# Minibinder mutations against a Leucobacter SprT-like domain-containing protein

Target sequence: MTVDRQRAADIARELIAEHLGDGWSFAFDTAKRRAGACHYTKHSITVSRYFTEQATQEEFTQVVLHEIAHALAGADAGHGPEWAVTARALGYSGARTLETPFAREKAAWLGSCPGGHDHYRYRRPTRPLSCSLCSKRFDKRFLIEWTFVPHSARKTR

Starting binder: MSLLERFIRSLELVLNIYKNSKGAELLSEDDYKYFKQLAEELEKGEITFAEAREKIKNPVFKNQFVETAEIFFPGEYEELFKEQ

Predicted complex (target, then binder):
């Protein structure tokens, strides 16, 4: 399901306000070859309207987090380690890679559902989540229980 | 700026995100002050990465410390955190 344009704008503005404050703005742009951009001097994050028309809400959110990470890490960071650390902390790669070995090894929060499926997050979830493997729709019978797991215990076992 | 200094600045930025976010109960102001103390000790070479990890009590902080180190020093996890 592609994200509604107004919903996408609301998501972006909420995330930008949370992490960058009131001095940063959001707009759609007309780029055809890039999904998003961080305009450091204008204090603006833009996302391609063409990308957004074909994106899920999760895919759109990931682009916004990518650009917020640029704003926080600074213009000189590029996609270097400063950007990578910041993007990961914002949840950039974690939501996309829930079932990959990388996500399991790096996540701070292990989620368990009644169906026995494992879930991973870098940040503590702020709202109830249900297991999509148990049910395609949100279902309170399959709520994920989150437990903090030290990195060393996750990797070496 | 050295790679260690860049690591410390980047870790500081992320811990500030956690301290000021909706998950603020995960990191206290005291945890942030403790980070600043540990950062000084690391920069002066007074502790190793393994020693710093052992001293960190807050699990969110500890996990972020390790993950940030893995990004800044790729492929060096075993060496950095090996106990003497």
């Amino acid at each position: 399901m592609t994200v509604d344009r107004q919903r996408a704008a609301d998501i972006a503005r909420e995330l930008i306000a949370e992490h960058l404050g009131d001095g940063w703005s959001f707009a759609f742009d007309t780029a055809k070859r890039r999904a998003g951009a961080c305009h450091y001097t204008k204090h603006s994050i833009t996302v391609s309207r063409y990308f957004t028309e074909q994106a899920t809400q999760e895919e759109f959110t990931q682009v916004v987090l990518h650009e917020i990470a640029h704003a926080l890490a600074g213009a000189d960071a590029g996609h270097g380690p400063e950007w990578a650390v910041t993007a990961r902390a914002l949840g950039y790669s974690g939501a996309r890679t829930l079932e990959t070995p990388f996500a399991r090894e790096k996540a701070a929060w292990l989620g368990s559902c009644p169906g026995g499926h494992d879930h991973y997050r870098y940040r503590r979830p702020t709202r109830p989540l249900s297991c999509s493997l148990c049910s395609k729709r949100f279902d309170k019978r399959f709520l994920i229980e989150w437990t903090f797991v030290p990195h060393s215990a996750r990797k070496t076992r | 700026m050295s790679l260690l200094e860049r690591f410390i600045r980047s870790l500081e930025l992320v811990l500030n995100i956690y301290k000021n976010s909706k998950g603020a109960e995960l990191l206290s102001e005291d945890d942030y002050k403790y980070f600043k103390q540990l950062a000084e000790e690391l920069e002066k070479g007074e502790i190793t990465f393994a020693e710093a990890r052992e001293k960190i009590k807050n699990p969110v902080f500890k996990n972020q410390f390790v993950e940030t180190a893995e990004i800044f020093f790729p492929g060096e996890y075993e060496e950095l955190f090996k106990e003497q």

All structures and binding outcomes here come from computed predictions, not measurements.

## 1. Arg6Pro

Arg6, in the binder's first helix, lies against target Glu82 and forms a salt bridge with it. Should Arg6Pro be adopted, the target is predicted to be held more weakly. Proline still touches Glu82, but the binder shifts and its Leu13 leaves target Leu72. The lost charge and proline's poor fit in helices may both contribute. The starting binder remains the parent sequence.

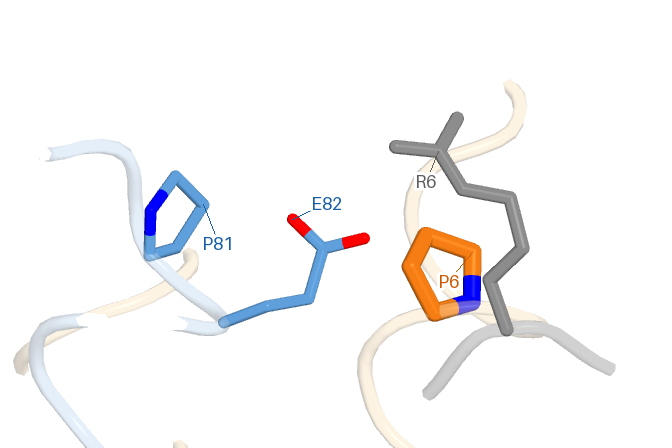
Arg6Pro beside target Pro81 and Glu82, with the old side chain gray, the new one orange and target residues blue. Throughout, dashed lines are the polar contacts of just the one model drawn; the text goes by what most predictions agree on, which may be fewer bonds.

## 2. Arg6Tyr

An aromatic ring replaces the same Glu82-pairing arginine. Under the Arg6Tyr variant, interaction with the target is predicted to be strongly disfavoured. Tyrosine rests on Glu82 and binder Arg9 takes over the salt bridge, while Leu13 again loses target Leu72. This acidic spot probably prefers a positive side chain at position 6.

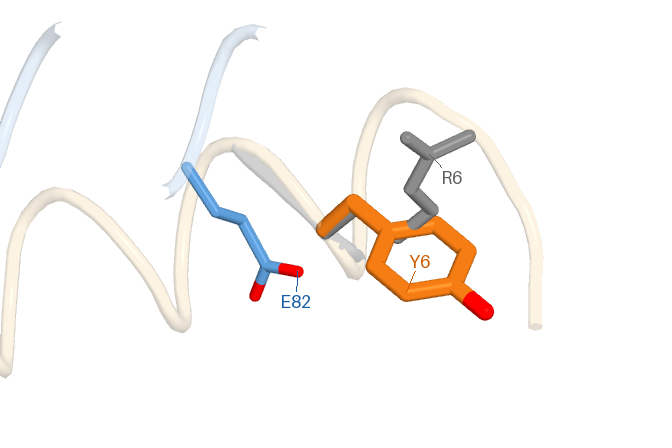
Arg6Tyr near target Glu82, with the old binder overlaid on the new pose.

## 3. Val60Ala

Val60, in the binder's fourth helix, has no lasting target contact. The model suggests that Val60Ala leaves affinity about where it was. The binder shifts, but alanine also stays clear of the target, which may explain the tolerance. The parent sequence is kept.

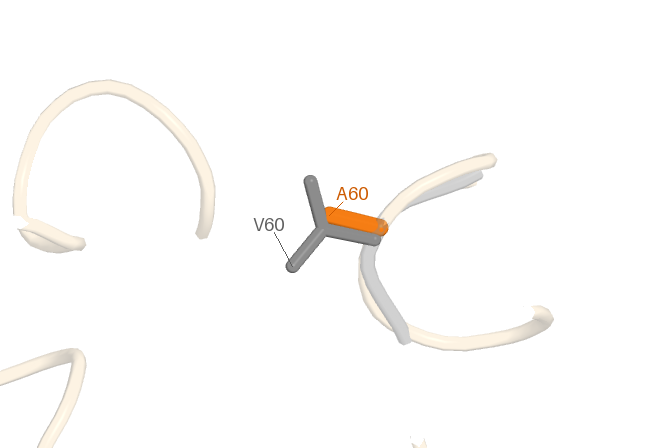
Val60Ala, with the old binder overlaid on the new pose and no target residue nearby.

## 4. Pro59Thr + Val66Leu

Neither of these fourth-helix residues consistently touches the target. Should the pair be adopted, the target is expected to be held far more weakly. No reliable binding arrangement emerges, and the parent's contacts do not explain why.

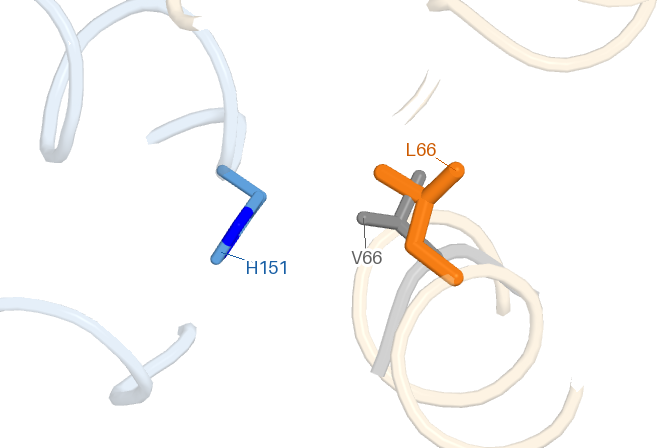
Val66Leu near target His151, with the variant overlaid on the parent's pose.

## 5. Asn63Ile

Asn63, also in the fourth helix, makes no persistent target contact. Under the Asn63Ile variant, the modelled interaction is essentially unaffected. Isoleucine stays off the target too. Binder Ile17 gains target Ala89 while Leu13 loses target Leu72, possibly an even trade. The mutation is not kept.

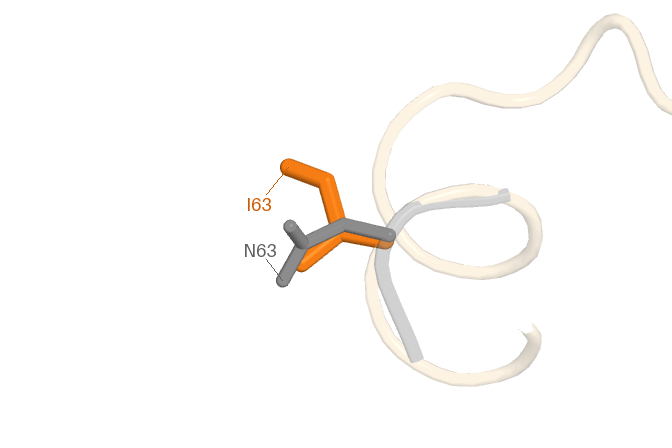
Asn63Ile, with the old binder overlaid on the new pose and no target residue nearby.

## 6. Gln64Lys + Thr68Ala

In the fourth helix, Gln64 grazes target Val85 and Ala89, and Thr68 sits against Val85. The model suggests that this pair leaves affinity higher than before, and the variant becomes the parent sequence.

Lys64 brushes target Arg88 and Ala89, while Ala68 keeps the Val85 contact. Binder Ile17 now meets Ala89 and Glu67 meets Arg88, though Leu13 and Tyr18 loosen from target Leu72 and Ala89, respectively. A small nonpolar alanine may let the helix settle against Val85, but neither mutation is tested alone.

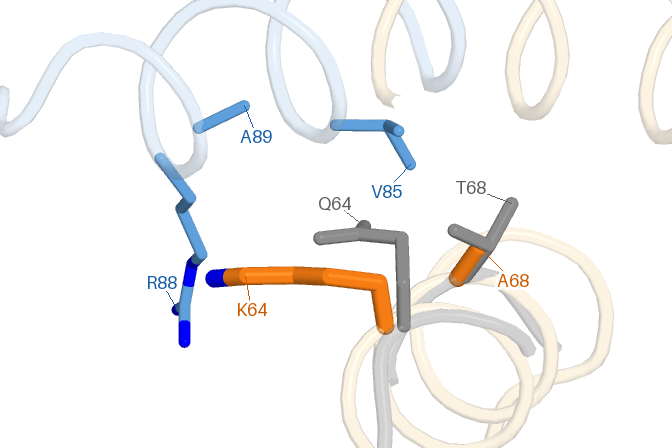
Gln64Lys + Thr68Ala with target Val85, Arg88 and Ala89.

## 7. Ser10Lys

Ser10, in the first helix, lightly touches target Glu82 and Val85. Should Ser10Lys be adopted, the target is predicted to be held much more weakly. The model finds no convincing placement for the binder. Despite the nearby acid, there is probably too little room for lysine.

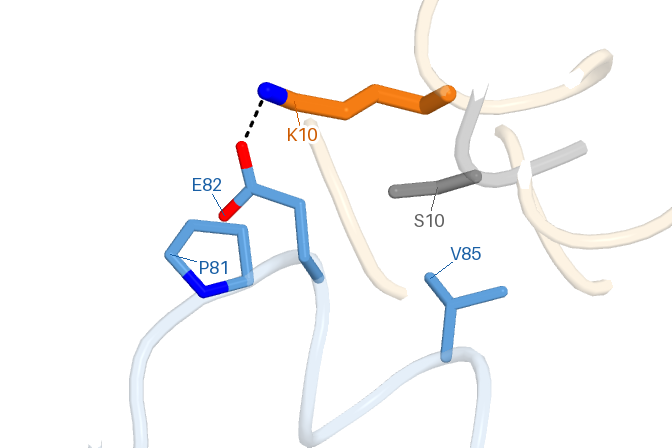
Ser10Lys with target Pro81, Glu82 and Val85.

## 8. Leu13Phe + Tyr18Glu

In the first helix, Leu13 skims target Leu72, Ala73 and Thr86, and Tyr18 skims target Ala89. Under this variant, the computed interaction is strongly disfavoured. Phe13 presses on Leu72 and Thr86, but binder Ile17 loses Leu72 and the new glutamate has no stable contact. The ring may displace its neighbour, although either mutation could be responsible.

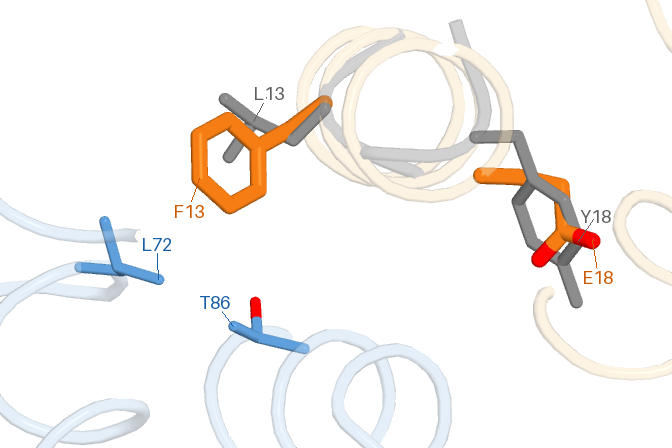
Leu13Phe + Tyr18Glu with target Leu72 and Thr86, the old binder overlaid on the new pose.

## 9. Val14Ser

First-helix Val14 nestles against target Val85 and Ala89. The model suggests that Val14Ser leaves affinity lower than before. Serine scarcely reaches either residue, and binder Ile17 loses target Leu72. It likely lacks the bulk to cover this nonpolar patch.

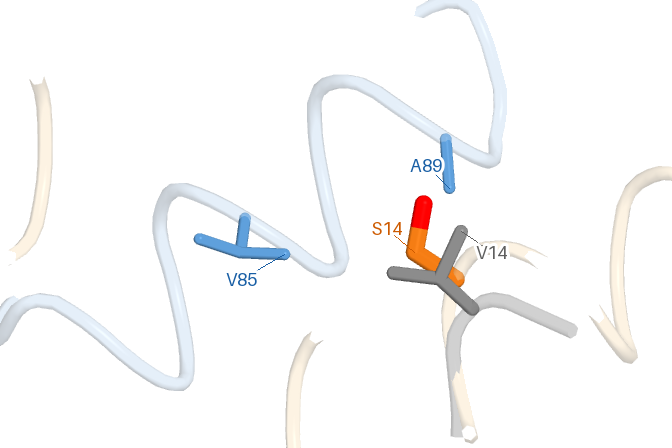
Val14Ser with target Val85 and Ala89.

## 10. Ser21Leu + Glu67Asp

Binder loop residue Ser21 rests on target Glu18, and Glu67 on target Arg88. Should both mutations be adopted, the target is expected to be held more weakly. Asp67 forms a salt bridge with Arg88, while Leu21 only brushes target Glu18 and His19. Binder Leu13 and Tyr18 gain contacts, but Ile17 loses target Leu72 and Ala89, which may outweigh those gains.

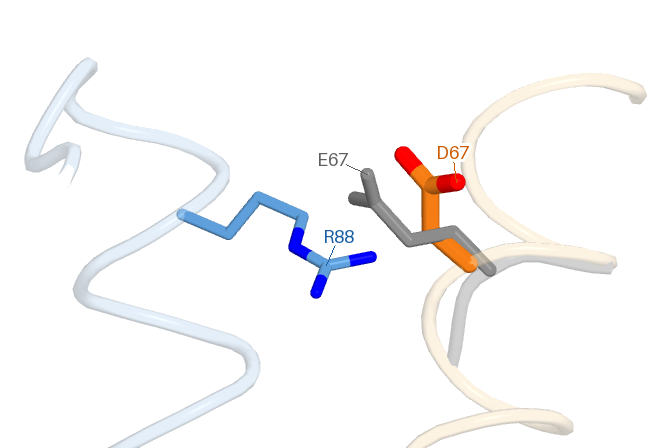
Glu67Asp beside target Arg88.

## 11. Ile17Lys + Lys22Arg

First-helix Ile17 lies against target Leu72, Ala89 and Leu90, while loop residue Lys22 grazes target Glu18. Under this variant, interaction is predicted to be heavily disfavoured. No dependable complex is obtained. Placing a charge in a hydrophobic patch is a likelier cause than the conservative loop mutation, though the two are not separated.

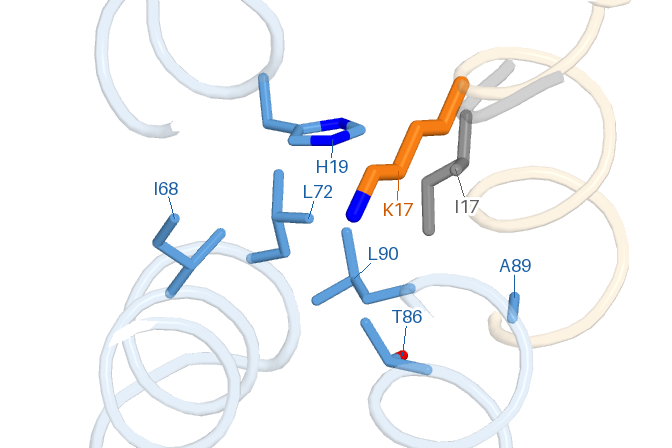
Ile17Lys among target His19, Ile68, Leu72, Thr86, Ala89 and Leu90, with the variant overlaid on the parent's pose.

## 12. Ser21Ala + Phe72Leu

Ser21 contacts target Glu18, and fourth-helix Phe72 covers target Pro81, Glu82 and Val85. The model suggests that the pair leaves affinity far lower than before. Ala21 keeps its contact, but the binder's new leucine misses Val85, and Arg6 no longer lies against Glu82. The broad ring may be needed to span this surface, though Ser21Ala could contribute.

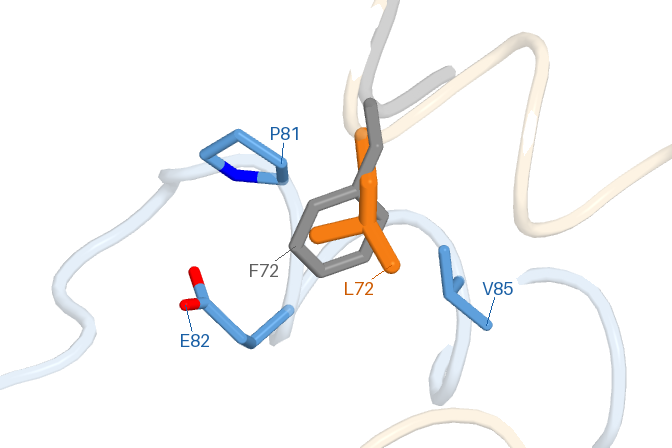
Phe72Leu with target Pro81, Glu82 and Val85.

## 13. Arg6Lys + Tyr34Arg

Arg6 forms its salt bridge with target Glu82, while Tyr34, in the second helix, has no regular target contact. Should the pair be adopted, the target is predicted to be held more tightly. This variant becomes the parent sequence.

Lys6 lies against Glu82 without a salt bridge, and Arg34 stays off the target. The contacts do not explain the gain, but retaining a positive charge near Glu82 may distinguish lysine from proline and tyrosine.

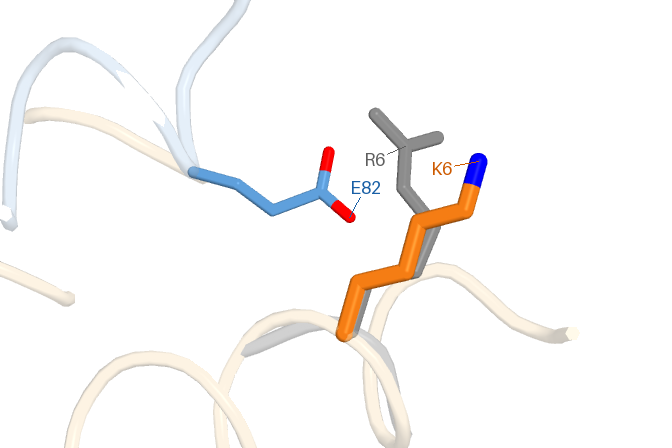
Arg6Lys near target Glu82, with the old binder overlaid on the new pose.

## 14. Lys6Asn + Phe72Leu

Lys6 touches target Glu82, and Phe72 spans target Pro81, Glu82 and Val85. Under this variant, the modelled interaction is sharply disfavoured, with no trustworthy pose. Both changes echo earlier predicted losses, removing the charge at position 6 and the ring at position 72, so either or both may matter.

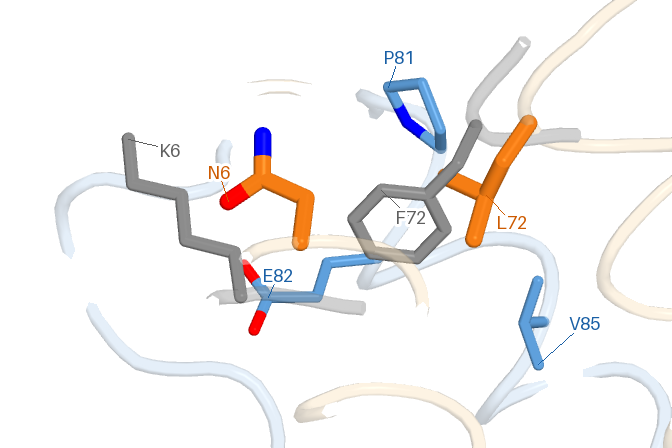
Lys6Asn + Phe72Leu with target Pro81, Glu82 and Val85.

## 15. Val14Thr + Asn20Val

Val14 now rests on target Ala89, and Asn20, also in the first helix, skims target Glu18. The model suggests that the pair leaves affinity roughly where it was, so the parent sequence stays. Thr14 keeps Ala89, binder Tyr18 regains it, and Val20 grazes target Glu18 and His19. Unlike serine, threonine retains valine's branched shape, which may be enough.

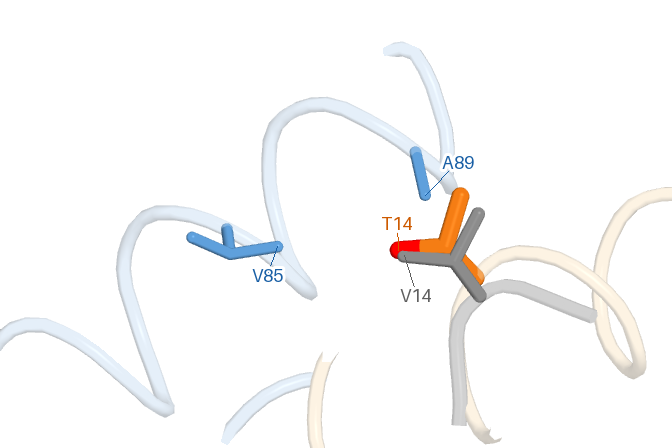
Val14Thr with target Val85 and Ala89.

## 16. Leu13Lys + Glu67Asp

Leu13 lightly touches target Leu72, Ala73 and Thr86, and Glu67 lies against target Arg88. Should both mutations be adopted, the target is expected to be held far more weakly. Lys13 hydrogen-bonds to the Leu72 backbone, but Asp67 loses Arg88 and binder Ile17 loses target Ala89. A charge near Leu72, the shorter acid, or both may be costly.

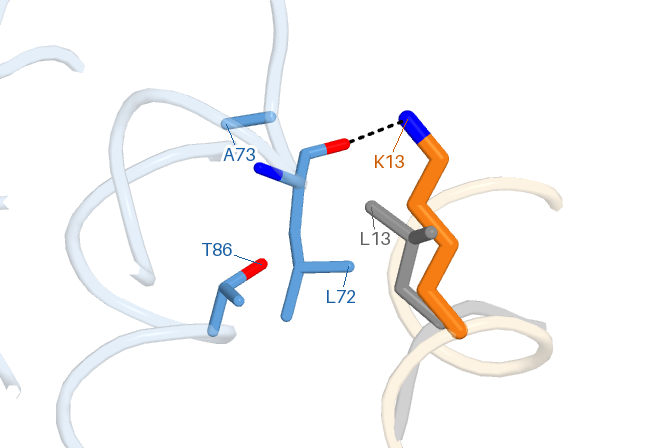
Leu13Lys with target Leu72, Ala73 and Thr86.

## 17. Leu13Ile

Leu13, still loosely touching target Leu72, Ala73 and Thr86, is replaced by its isomer. Under the Leu13Ile variant, interaction is predicted to be favoured, and the mutation is kept. Ile13 fits against Leu72 and Thr86, and binder Arg9 gains a hydrogen bond to the Ala73 backbone. Branching nearer the backbone seems to fill this space without displacing binder Ile17.

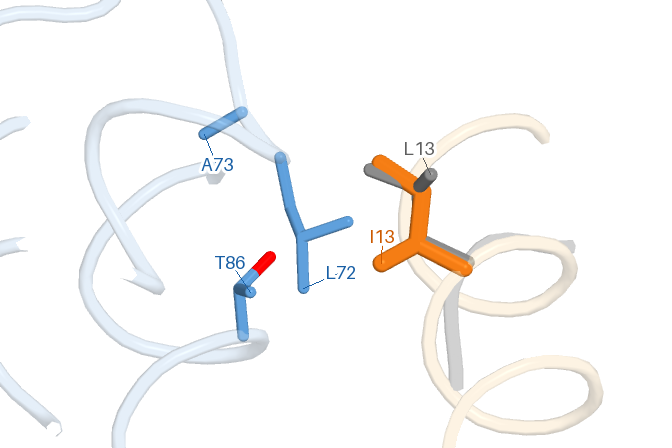
Leu13Ile with target Leu72, Ala73 and Thr86.

## What this target wants from a binder

The best design carries Arg6Lys + Leu13Ile + Tyr34Arg + Gln64Lys + Thr68Ala. Its interface is confidently modelled, and its predicted binding is far better than the starting binder's.

Final binder: MSLLEKFIRSLEIVLNIYKNSKGAELLSEDDYKRFKQLAEELEKGEITFAEAREKIKNPVFKNKFVEAAEIFFPGEYEELFKEQ

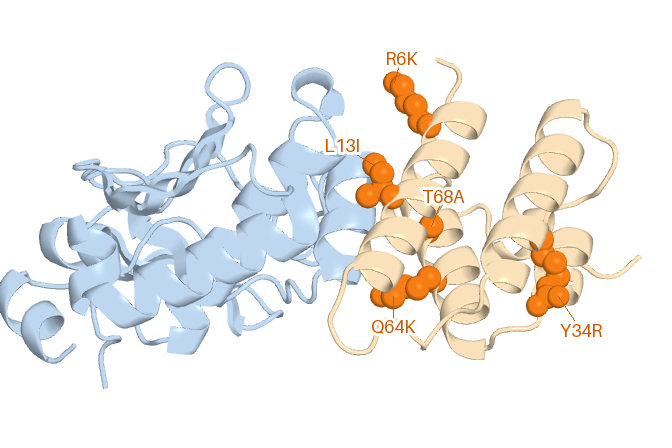
The final complex, with the target pale blue, the binder pale orange and side chains differing from the start as orange spheres.

The predictions favour two binder helices covering a largely nonpolar, helical target surface. The first helix does best with Ile13 and Ile17 against target Leu72, Thr86, Ala89 and Leu90, a branched valine or threonine at position 14 against Ala89, and a small residue at position 10 beside Val85. The fourth helix brings a small Ala68, a hydrophobic Ile71 (never varied) and an aromatic Phe72 to the surface around target Pro81 and Val85.

At the edges, the predictions favour a positive residue at binder position 6 near target Glu82, and Glu67 forms a salt bridge with target Arg88 in the final model. They disfavour an uncharged residue at 6, lysine at 10 and serine at 14. Paired mutations also argue, less directly, against lysine at 13 or 17, phenylalanine at 13, aspartate at 67 and leucine at 72. An added salt bridge or hydrogen bond does not rescue predicted affinity in variants that lose nonpolar packing.